# A nanobody against a bacterial phenylacetic acid degradation protein

An isoleucine stands out at this site on a bacterial phenylacetic acid degradation protein. It lies in a loop just past a helix, offering a binder both a hydrophobic side chain and a backbone to hydrogen-bond with.

Target sequence: MSQQLPGLAELQATTIGLLPETLGLRFTAAAPDKIVAELPVTRALCTQPGTLHGGAIMAFADTLGAYGTALNLPEGAGTTTIESKTNFFARGIEGEKVIGECTPLHLRRRTMVWQTRVTRADGTLVAQITQTQIVLPPAKRPR

Starting nanobody: EVQLVESGGGLVQAGGSLRLSCVASGIILENHMMAWYRQPPGNERDWVATINRERSAYADSVKGRFTVSRDNAKNTLYLQMNSLEPEDTATYYCWDRDSKIWGQGTLVTVSS

Here is the predicted structure of the unmutated complex.
Amino acid sequence: MSQQLPGLAELQATTIGLLPETLGLRFTAAAPDKIVAELPVTRALCTQPGTLHGGAIMAFADTLGAYGTALNLPEGAGTTTIESKTNFFARGIEGEKVIGECTPLHLRRRTMVWQTRVTRADGTLVAQITQTQIVLPPAKRPR
Amino acid sequence: EVQLVESGGGLVQAGGSLRLSCVASGIILENHMMAWYRQPPGNERDWVATINRERSAYADSVKGRFTVSRDNAKNTLYLQMNSLEPEDTATYYCWDRDSKIWGQGTLVTVSS
């Protein structure tokens, strides 16, 4: 299973032209047991002026759980999200950034469960996400 | 079936240039996220560049010297390598992220 871990620039490049890039998501750490990223709170990500959209928080966290899983997959295997639950505690503030820290709760052959904590720079807990990824074995035939 | 075939490697003096090609079959290359990796002798495979329809991205070690591009009519990916240095010596592989298929590689040797 074990593969060489990608560098941050390599990992970030996988987001070009895709939703994580559109969000402005920037990885700051990546290991099999931790993904850390920042999300600048731009006006376009706000539900109303000043306040980060809850859906943007969810998309941010979903990305981190998927990438965490990808770093733990057997060669050729895929993954998809089967469940994600978010609790919201505080606002993300326009003009600042939020930090997502994604760590494993359960890493098994068929399923991987992640917790992502989303905080403001001052440490305020904005949201907590628990996310279950299923491991998809390599396809026997190409799509 | 998806196949990627690299070519264009060879021996080149430091400061020289080479263009590598990767001909794809079984996919429409333009619609895929493609990458170049290289494996120096006795070392692990290193990321070089990634390209999709929108943009490209490069490893710091090659930024400004290497350019990834494609020719959609020929379904071919290119890596233009300029100002080559001995540390660029490696087997270069193209990779299709979407199908997870690797080419067989082409050897580039940069001599002093």
């Amino acid at each position: 299973m074990s593969q060489q871990l990608p560098g941050l620039a390599e990992l970030q490049a996988t987001t070009i032209g895709l939703l994580p890039e559109t969000l402005g998501l920037r990885f700051t750490a990546a290991a099999p047991d931790k993904i850390v990223a920042e999300l600048p709170v731009t006006r376009a990500l706000c539900t109303q002026p000043g306040t980060l959209h809850g859906g943007a928080i969810m998309a941010f966290a979903d990305t981190l759980g998927a990438y965490g899983t990808a770093l733990n997959l057997p060669e050729g295997a895929g993954t998809t999200t089967i469940e994600s639950k978010t609790n919201f505690f505080a606002r993300g503030i326009e003009g600042e950034k939020v930090i997502g820290e994604c760590t494993p709760l359960h890493l098994r052959r068929r399923t991987m469960v992640w917790q992502t904590r989303v905080t403001r720079a001052d440490g305020t807990l904005v949201a907590q996400i628990t996310q279950t990824q299923i491991v998809l074995p390599p396809a026997k035939r190409p799509r | 079936e998806v196949q990627l075939v690299e070519s264009g490697g060879g021996l080149v003096q430091a400061g020289g240039s080479l263009r590598l090609s990767c001909v794809a079959s079984g996919i429409i290359l333009e619609n895929h996220m493609m990458a170049w990796y290289r494996q120096p002798p006795g070392n692990e495979r290193d990321w070089v560049a990634t390209i999709n329809r929108e943009r490209s991205a490069y490893a710091d070690s090659v930024k400004g010297r290497f350019t990834v591009s494609r020719d959609n009519a020929k379904n071919t990916l290119y890596l233009q390598m300029n100002s080559l240095e001995p540390e660029d010596t490696a087997t270069y592989y193209c990779w299709d992220r979407d199908s997870k298929i690797w080419g067989q590689g082409t050897l580039v040797t940069v001599s002093s």

Numbering is sequential along each chain. All structures here were modelled, and every statement about binding is a prediction from those models, not a measurement.

At the start, the binder's framework residues Tyr37 and Trp47 met the target's helix around Glu10. Met33 of CDR1 and Arg97 of CDR3 touched the target's Thr14, while CDR2 reached from Ala13 past Ile16 to Glu21. Each design was built on, and compared with, the best so far, called the incumbent.

## CDR2 and the Ile16 loop

The first design, N52S/A57L, greatly reduced predicted binding. The binder's Asn52 had rested against the target's Ile16 and hydrogen-bonded to its backbone, while Ala57 sat against Ala13. The variant could not be placed reliably. Serine may have been too short or leucine too bulky, but the two were not separated.

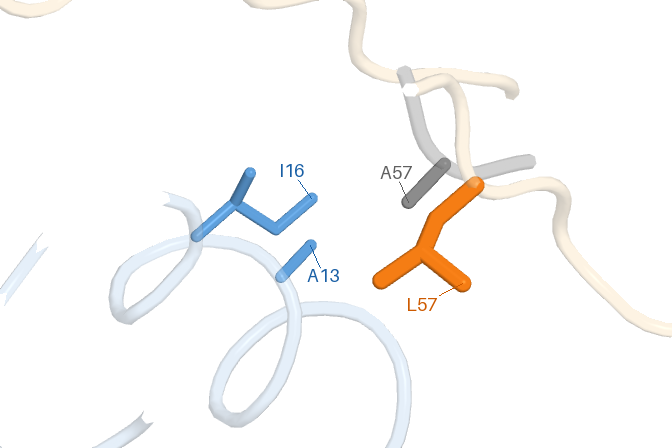
A57L near the target's Ala13 and Ile16, with the old side chain gray, the new one orange and target residues blue. The close-ups each come from a single predicted structure, whose polar contacts are dashed; the text counts only contacts that most of the models share.

N52R outperformed the start in silico and became the incumbent. Arginine traded the hydrogen bond to the target's Ile16 for one to the Gly17 backbone, and it lay against both Ile16 and Leu18. Its long chain probably helped by covering more of this hydrophobic loop.

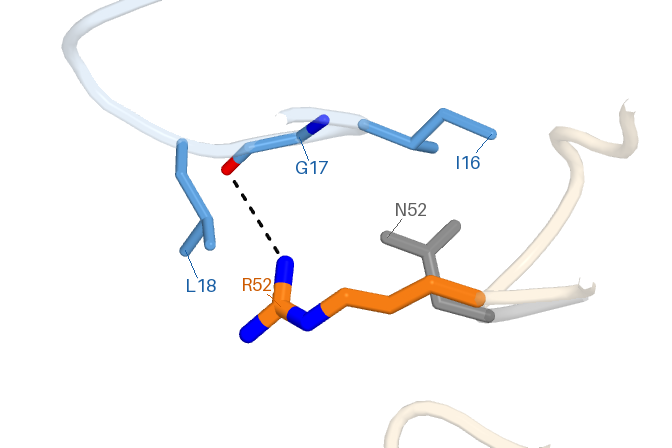
N52R with the target's Ile16, Gly17 and Leu18.

With R52I/R97H, predicted binding was reduced. Isoleucine kept the contact with the target's Ile16 but gave up Leu18 and the backbone hydrogen bond. In CDR3, His97 only grazed Thr14, where arginine had made firmer contact. The binder's Glu44 also lost touch with the target's Gln4.

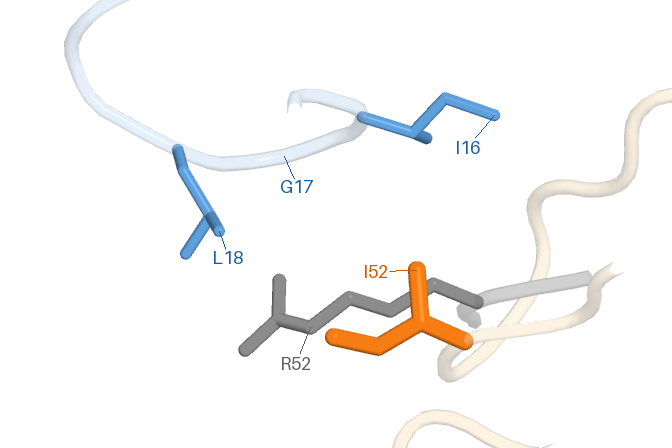
R52I with the target's Ile16, Gly17 and Leu18.

R55Y/K100T was expected to hurt badly. The binder's Arg55 had leaned on the target's Ile16 and formed a salt bridge with Glu21, and Lys100 in CDR3 had touched Gly76. No trustworthy pose emerged. Tyrosine cannot form that salt bridge, a plausible cause, though the other change may have contributed.

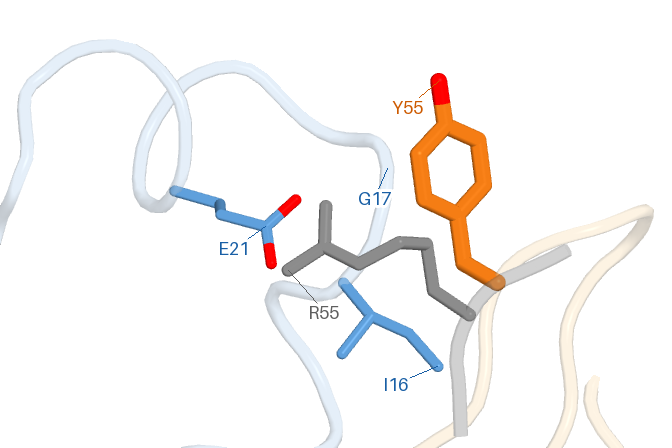
R55Y near the target's Ile16, Gly17 and Glu21.

## The helix at Ala13 and Thr14, and the loop beyond

T50S/R97P underperformed by a wide margin in silico. The binder's Thr50, in CDR2, had fitted against the target's Ala13, whereas serine, lacking the methyl group, merely brushed Ala13 and Ile16. Pro97 lost the Thr14 contact, and Arg52 moved its hydrogen bond from the Gly17 backbone to that of Ile16. Both changes thinned the contact with the helix, which may explain the drop.

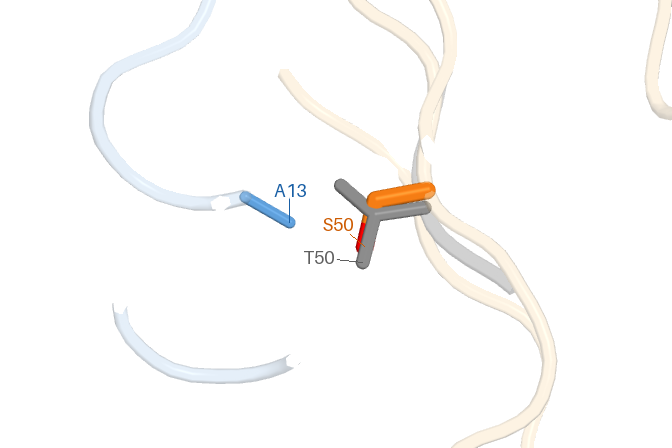
T50S beside the target's Ala13.

R52F/R97H improved predicted binding, and both changes entered the incumbent. Phenylalanine lost arginine's hydrogen bond but spread across the target's Ile16, Gly17 and Leu18. His97 again only skimmed Thr14, and Lys100 left Gly76. This design differed from R52I/R97H only at position 52, so phenylalanine was favored over isoleucine, probably because its ring covered more of the loop.

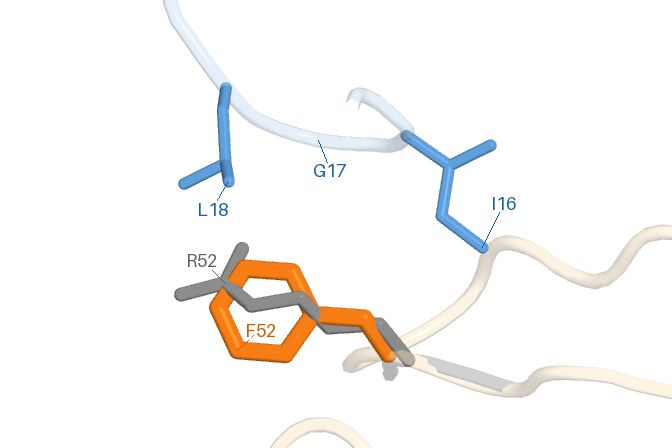
R52F with the target's Ile16, Gly17 and Leu18.

T50D alone sharply reduced predicted binding. Threonine had sat against the target's Ala13, and with aspartate the model found no dependable pose. A carboxylate facing a methyl group would shed water without gaining a partner, a likely reason for the loss.

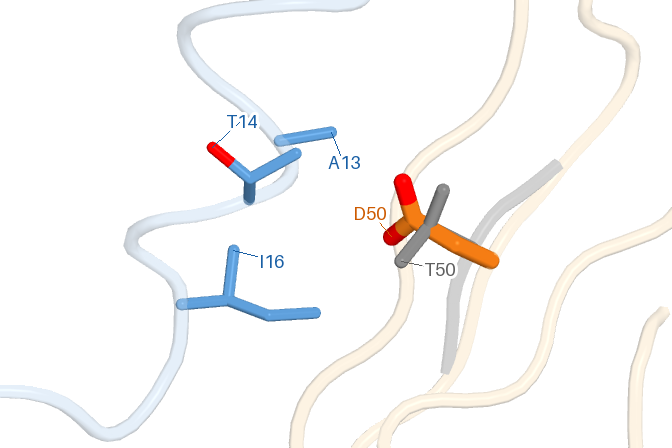
T50D laid onto the earlier design's pose, near the target's Ala13, Thr14 and Ile16.

## CDR2 between Ala13 and Glu21

I51T/R55D was expected to hurt severely. The binder shifted to a different pose, with position 51 grazing the target's Ala9 instead of Ile16. Asp55 left Ile16 and Glu21 for Gly7 and Ala9, hydrogen-bonding to the backbone of Ala9 and Glu10 while sitting near Glu10's like charge. Reversing the charge that had paired with Glu21 plausibly disfavored the original arrangement.

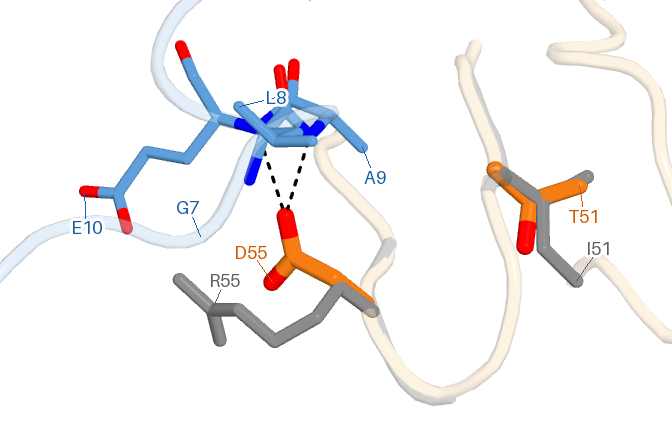
I51T/R55D near the target's Gly7, Leu8, Ala9 and Glu10, with the old binder laid onto the new pose.

T50K/F52P also underperformed heavily in silico. It replaced the threonine facing the target's Ala13 and the ring covering Ile16 through Leu18, and the resulting pose was too uncertain to read. Lysine may have crowded the helix, or proline may have distorted CDR2.

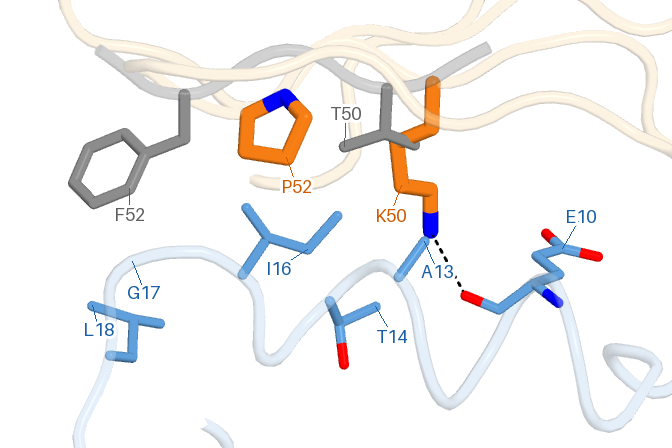
T50K/F52P near the target's Glu10, Ala13, Thr14, Ile16, Gly17 and Leu18.

I51V/S56T left predicted binding essentially unchanged, and the incumbent stayed. Both CDR2 positions made only glancing contact with the target's Ile16 before and after, so these conservative changes probably had little to disturb.

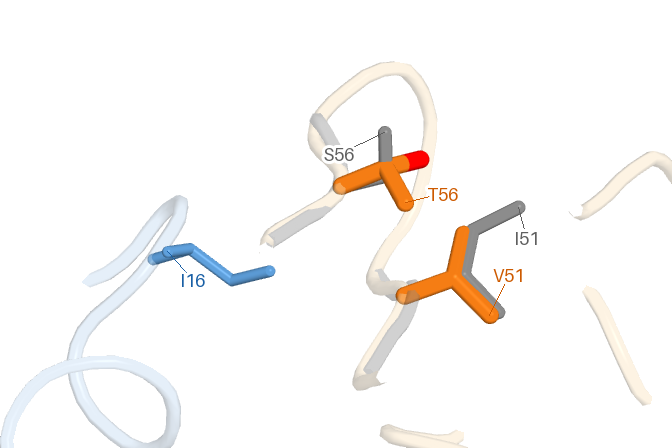
I51V/S56T beside the target's Ile16.

For T50V/F52N, predicted binding was much reduced. Valine still touched the target's Ala13, and Asn52 regained its hydrogen bond to the Ile16 backbone while covering less of the loop than phenylalanine. The binder's Glu54 and Lys100 picked up Gly17 and Gly76 respectively, but Arg55 lost Ile16 and Ala57 lost Ala13. This reshuffling did not clearly account for so large a drop.

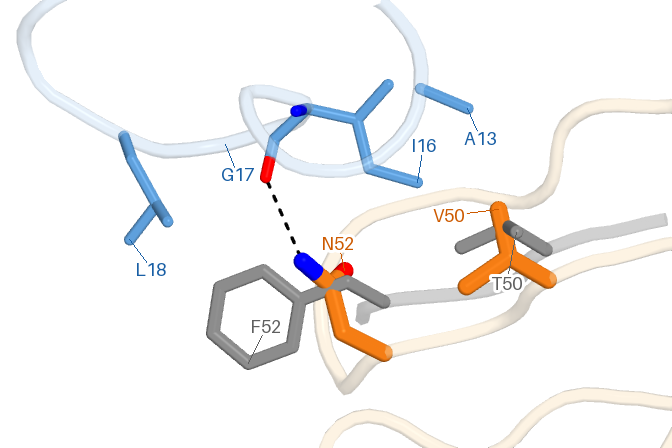
T50V/F52N with the target's Ala13, Ile16, Gly17 and Leu18.

F52M underperformed the incumbent in silico. Methionine reached only the target's Ile16, giving up Gly17 and Leu18. Like isoleucine, it apparently offered neither the breadth of a ring nor a hydrogen bond in compensation.

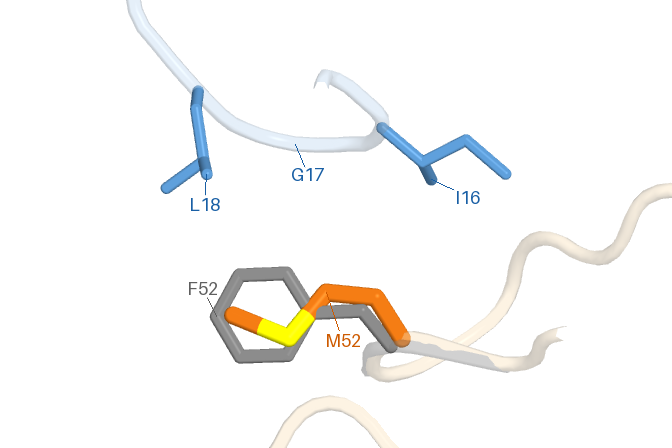
F52M with the target's Ile16, Gly17 and Leu18.

R55P/S56H was expected to hurt a great deal. Proline lost the salt bridge and only brushed the target's Ile16 and Glu21, while His56 made no lasting contact. The binder's Arg53 picked up Gly17, but Phe52 came away from Ile16, suggesting that the disturbance spread along CDR2.

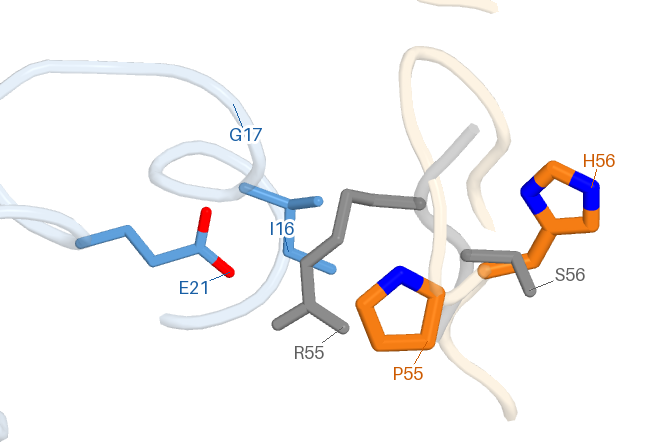
R55P/S56H near the target's Ile16, Gly17 and Glu21.

T50I/S56D reduced predicted binding. Isoleucine touched the target's Thr14 as well as Ala13, and Asp56 grazed Ile16 as serine had. The contacts did not explain the loss, although the extra bulk, missing hydroxyl or added charge could have mattered.

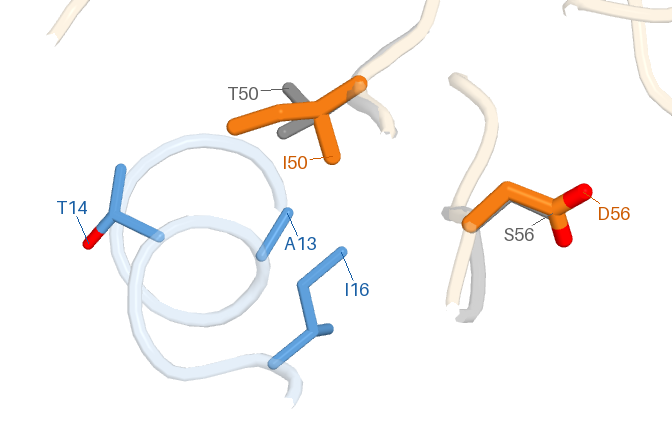
T50I/S56D with the target's Ala13, Thr14 and Ile16.

F52N/E54D outperformed the incumbent in silico and replaced it. Asn52 exchanged the ring's broad coverage for contact with the target's Ile16 and a hydrogen bond to its backbone. Position 54, also in CDR2, had no steady target contact as either glutamate or aspartate, so the contacts left the gain unexplained. F52N had fared very differently alongside T50V, a reminder that paired changes must be judged together.

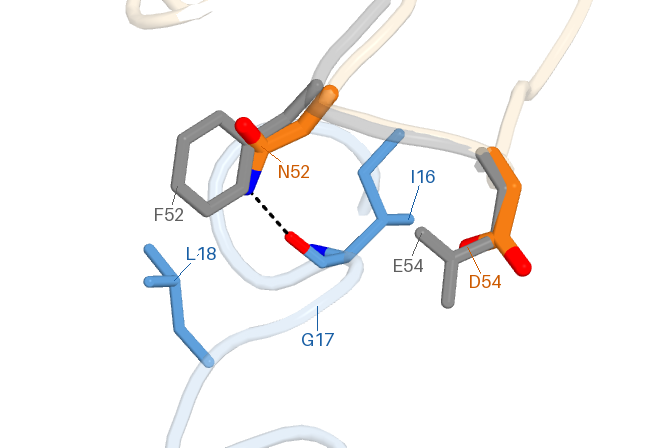
F52N/E54D near the target's Ile16, Gly17 and Leu18.

## CDR1, CDR3 and the Thr14 side

With M33I/N52V, predicted binding was greatly reduced. The binder's Met33 had rested on the target's Thr14, and Asn52 had held the Ile16 backbone. The variant yielded no credible pose. Valine cannot make that side-chain hydrogen bond, and isoleucine may lack methionine's reach, so either could have been responsible.

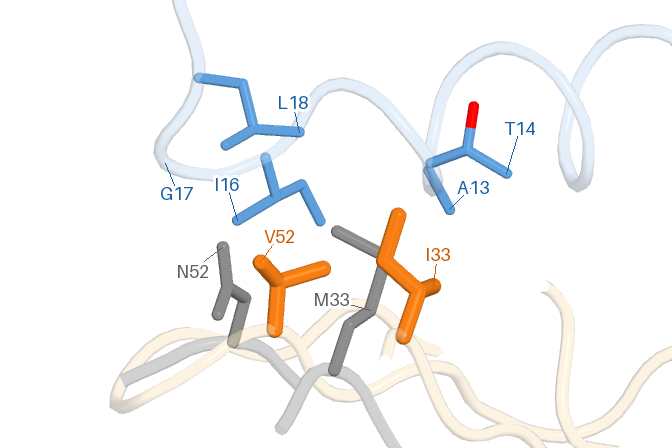
M33I/N52V near the target's Ala13, Thr14, Ile16, Gly17 and Leu18.

S56Q/S99F left predicted binding about the same and was not carried forward. Gln56 skimmed the target's Ile16 as serine had. In CDR3, Phe99 reached the target's C-terminal Arg143 where serine had made no steady contact, and His97 settled against Thr14. These added contacts brought no clear predicted benefit.

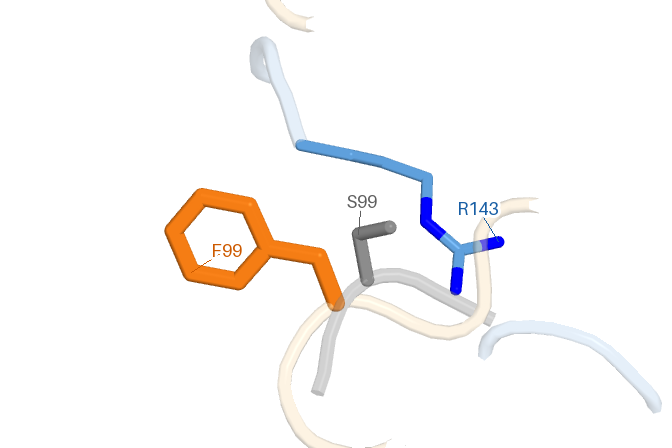
S99F beside the target's Arg143.

## The interface as a whole

The best design overall came from the F52N/E54D step and far outperformed the start in silico, with a confidently modelled interface.

Final nanobody: EVQLVESGGGLVQAGGSLRLSCVASGIILENHMMAWYRQPPGNERDWVATINRDRSAYADSVKGRFTVSRDNAKNTLYLQMNSLEPEDTATYYCWDHDSKIWGQGTLVTVSS

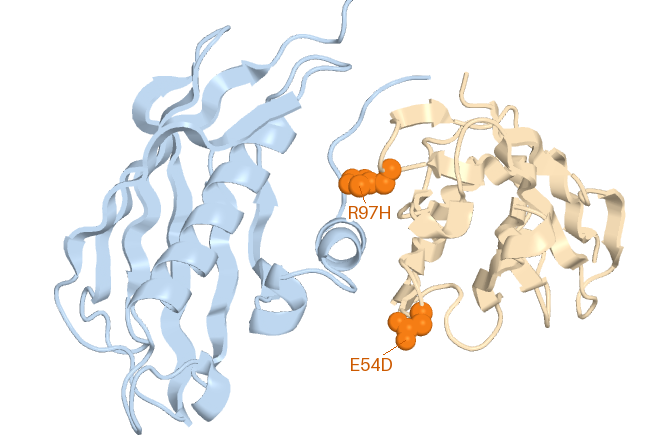
The final complex, with the target pale blue, the binder pale orange and side chains that differ from the start as orange spheres.

Position 52 had returned to asparagine, leaving E54D/R97H as the net difference. Neither new residue made firm target contact and neither change was tested alone, so the source of the predicted gain remained unclear.

The predictions favored a binder that kept its framework against the target's N-terminal region: Tyr37 hydrogen-bonded to Glu10, Trp47 across Ala9, Glu10 and Ala13, and Glu44 and Arg45 at Gln4. These framework residues were never varied. Met33 covered the target's Thr14, while the small, uncharged Thr50 and Ala57 faced Ala13.

At binder position 52, the models preferred a side chain that either hydrogen-bonded to the target loop's backbone, as asparagine and arginine did, or covered it broadly, as phenylalanine did. At 55 they favored arginine, lying along Ile16 and paired with Glu21, although its replacements always came with a second change. Positions 51 and 56 tolerated conservative changes.

The predictions argued against aliphatic side chains or proline at 52, giving up the positive charge at 55, and replacing Thr50, particularly with a charged residue.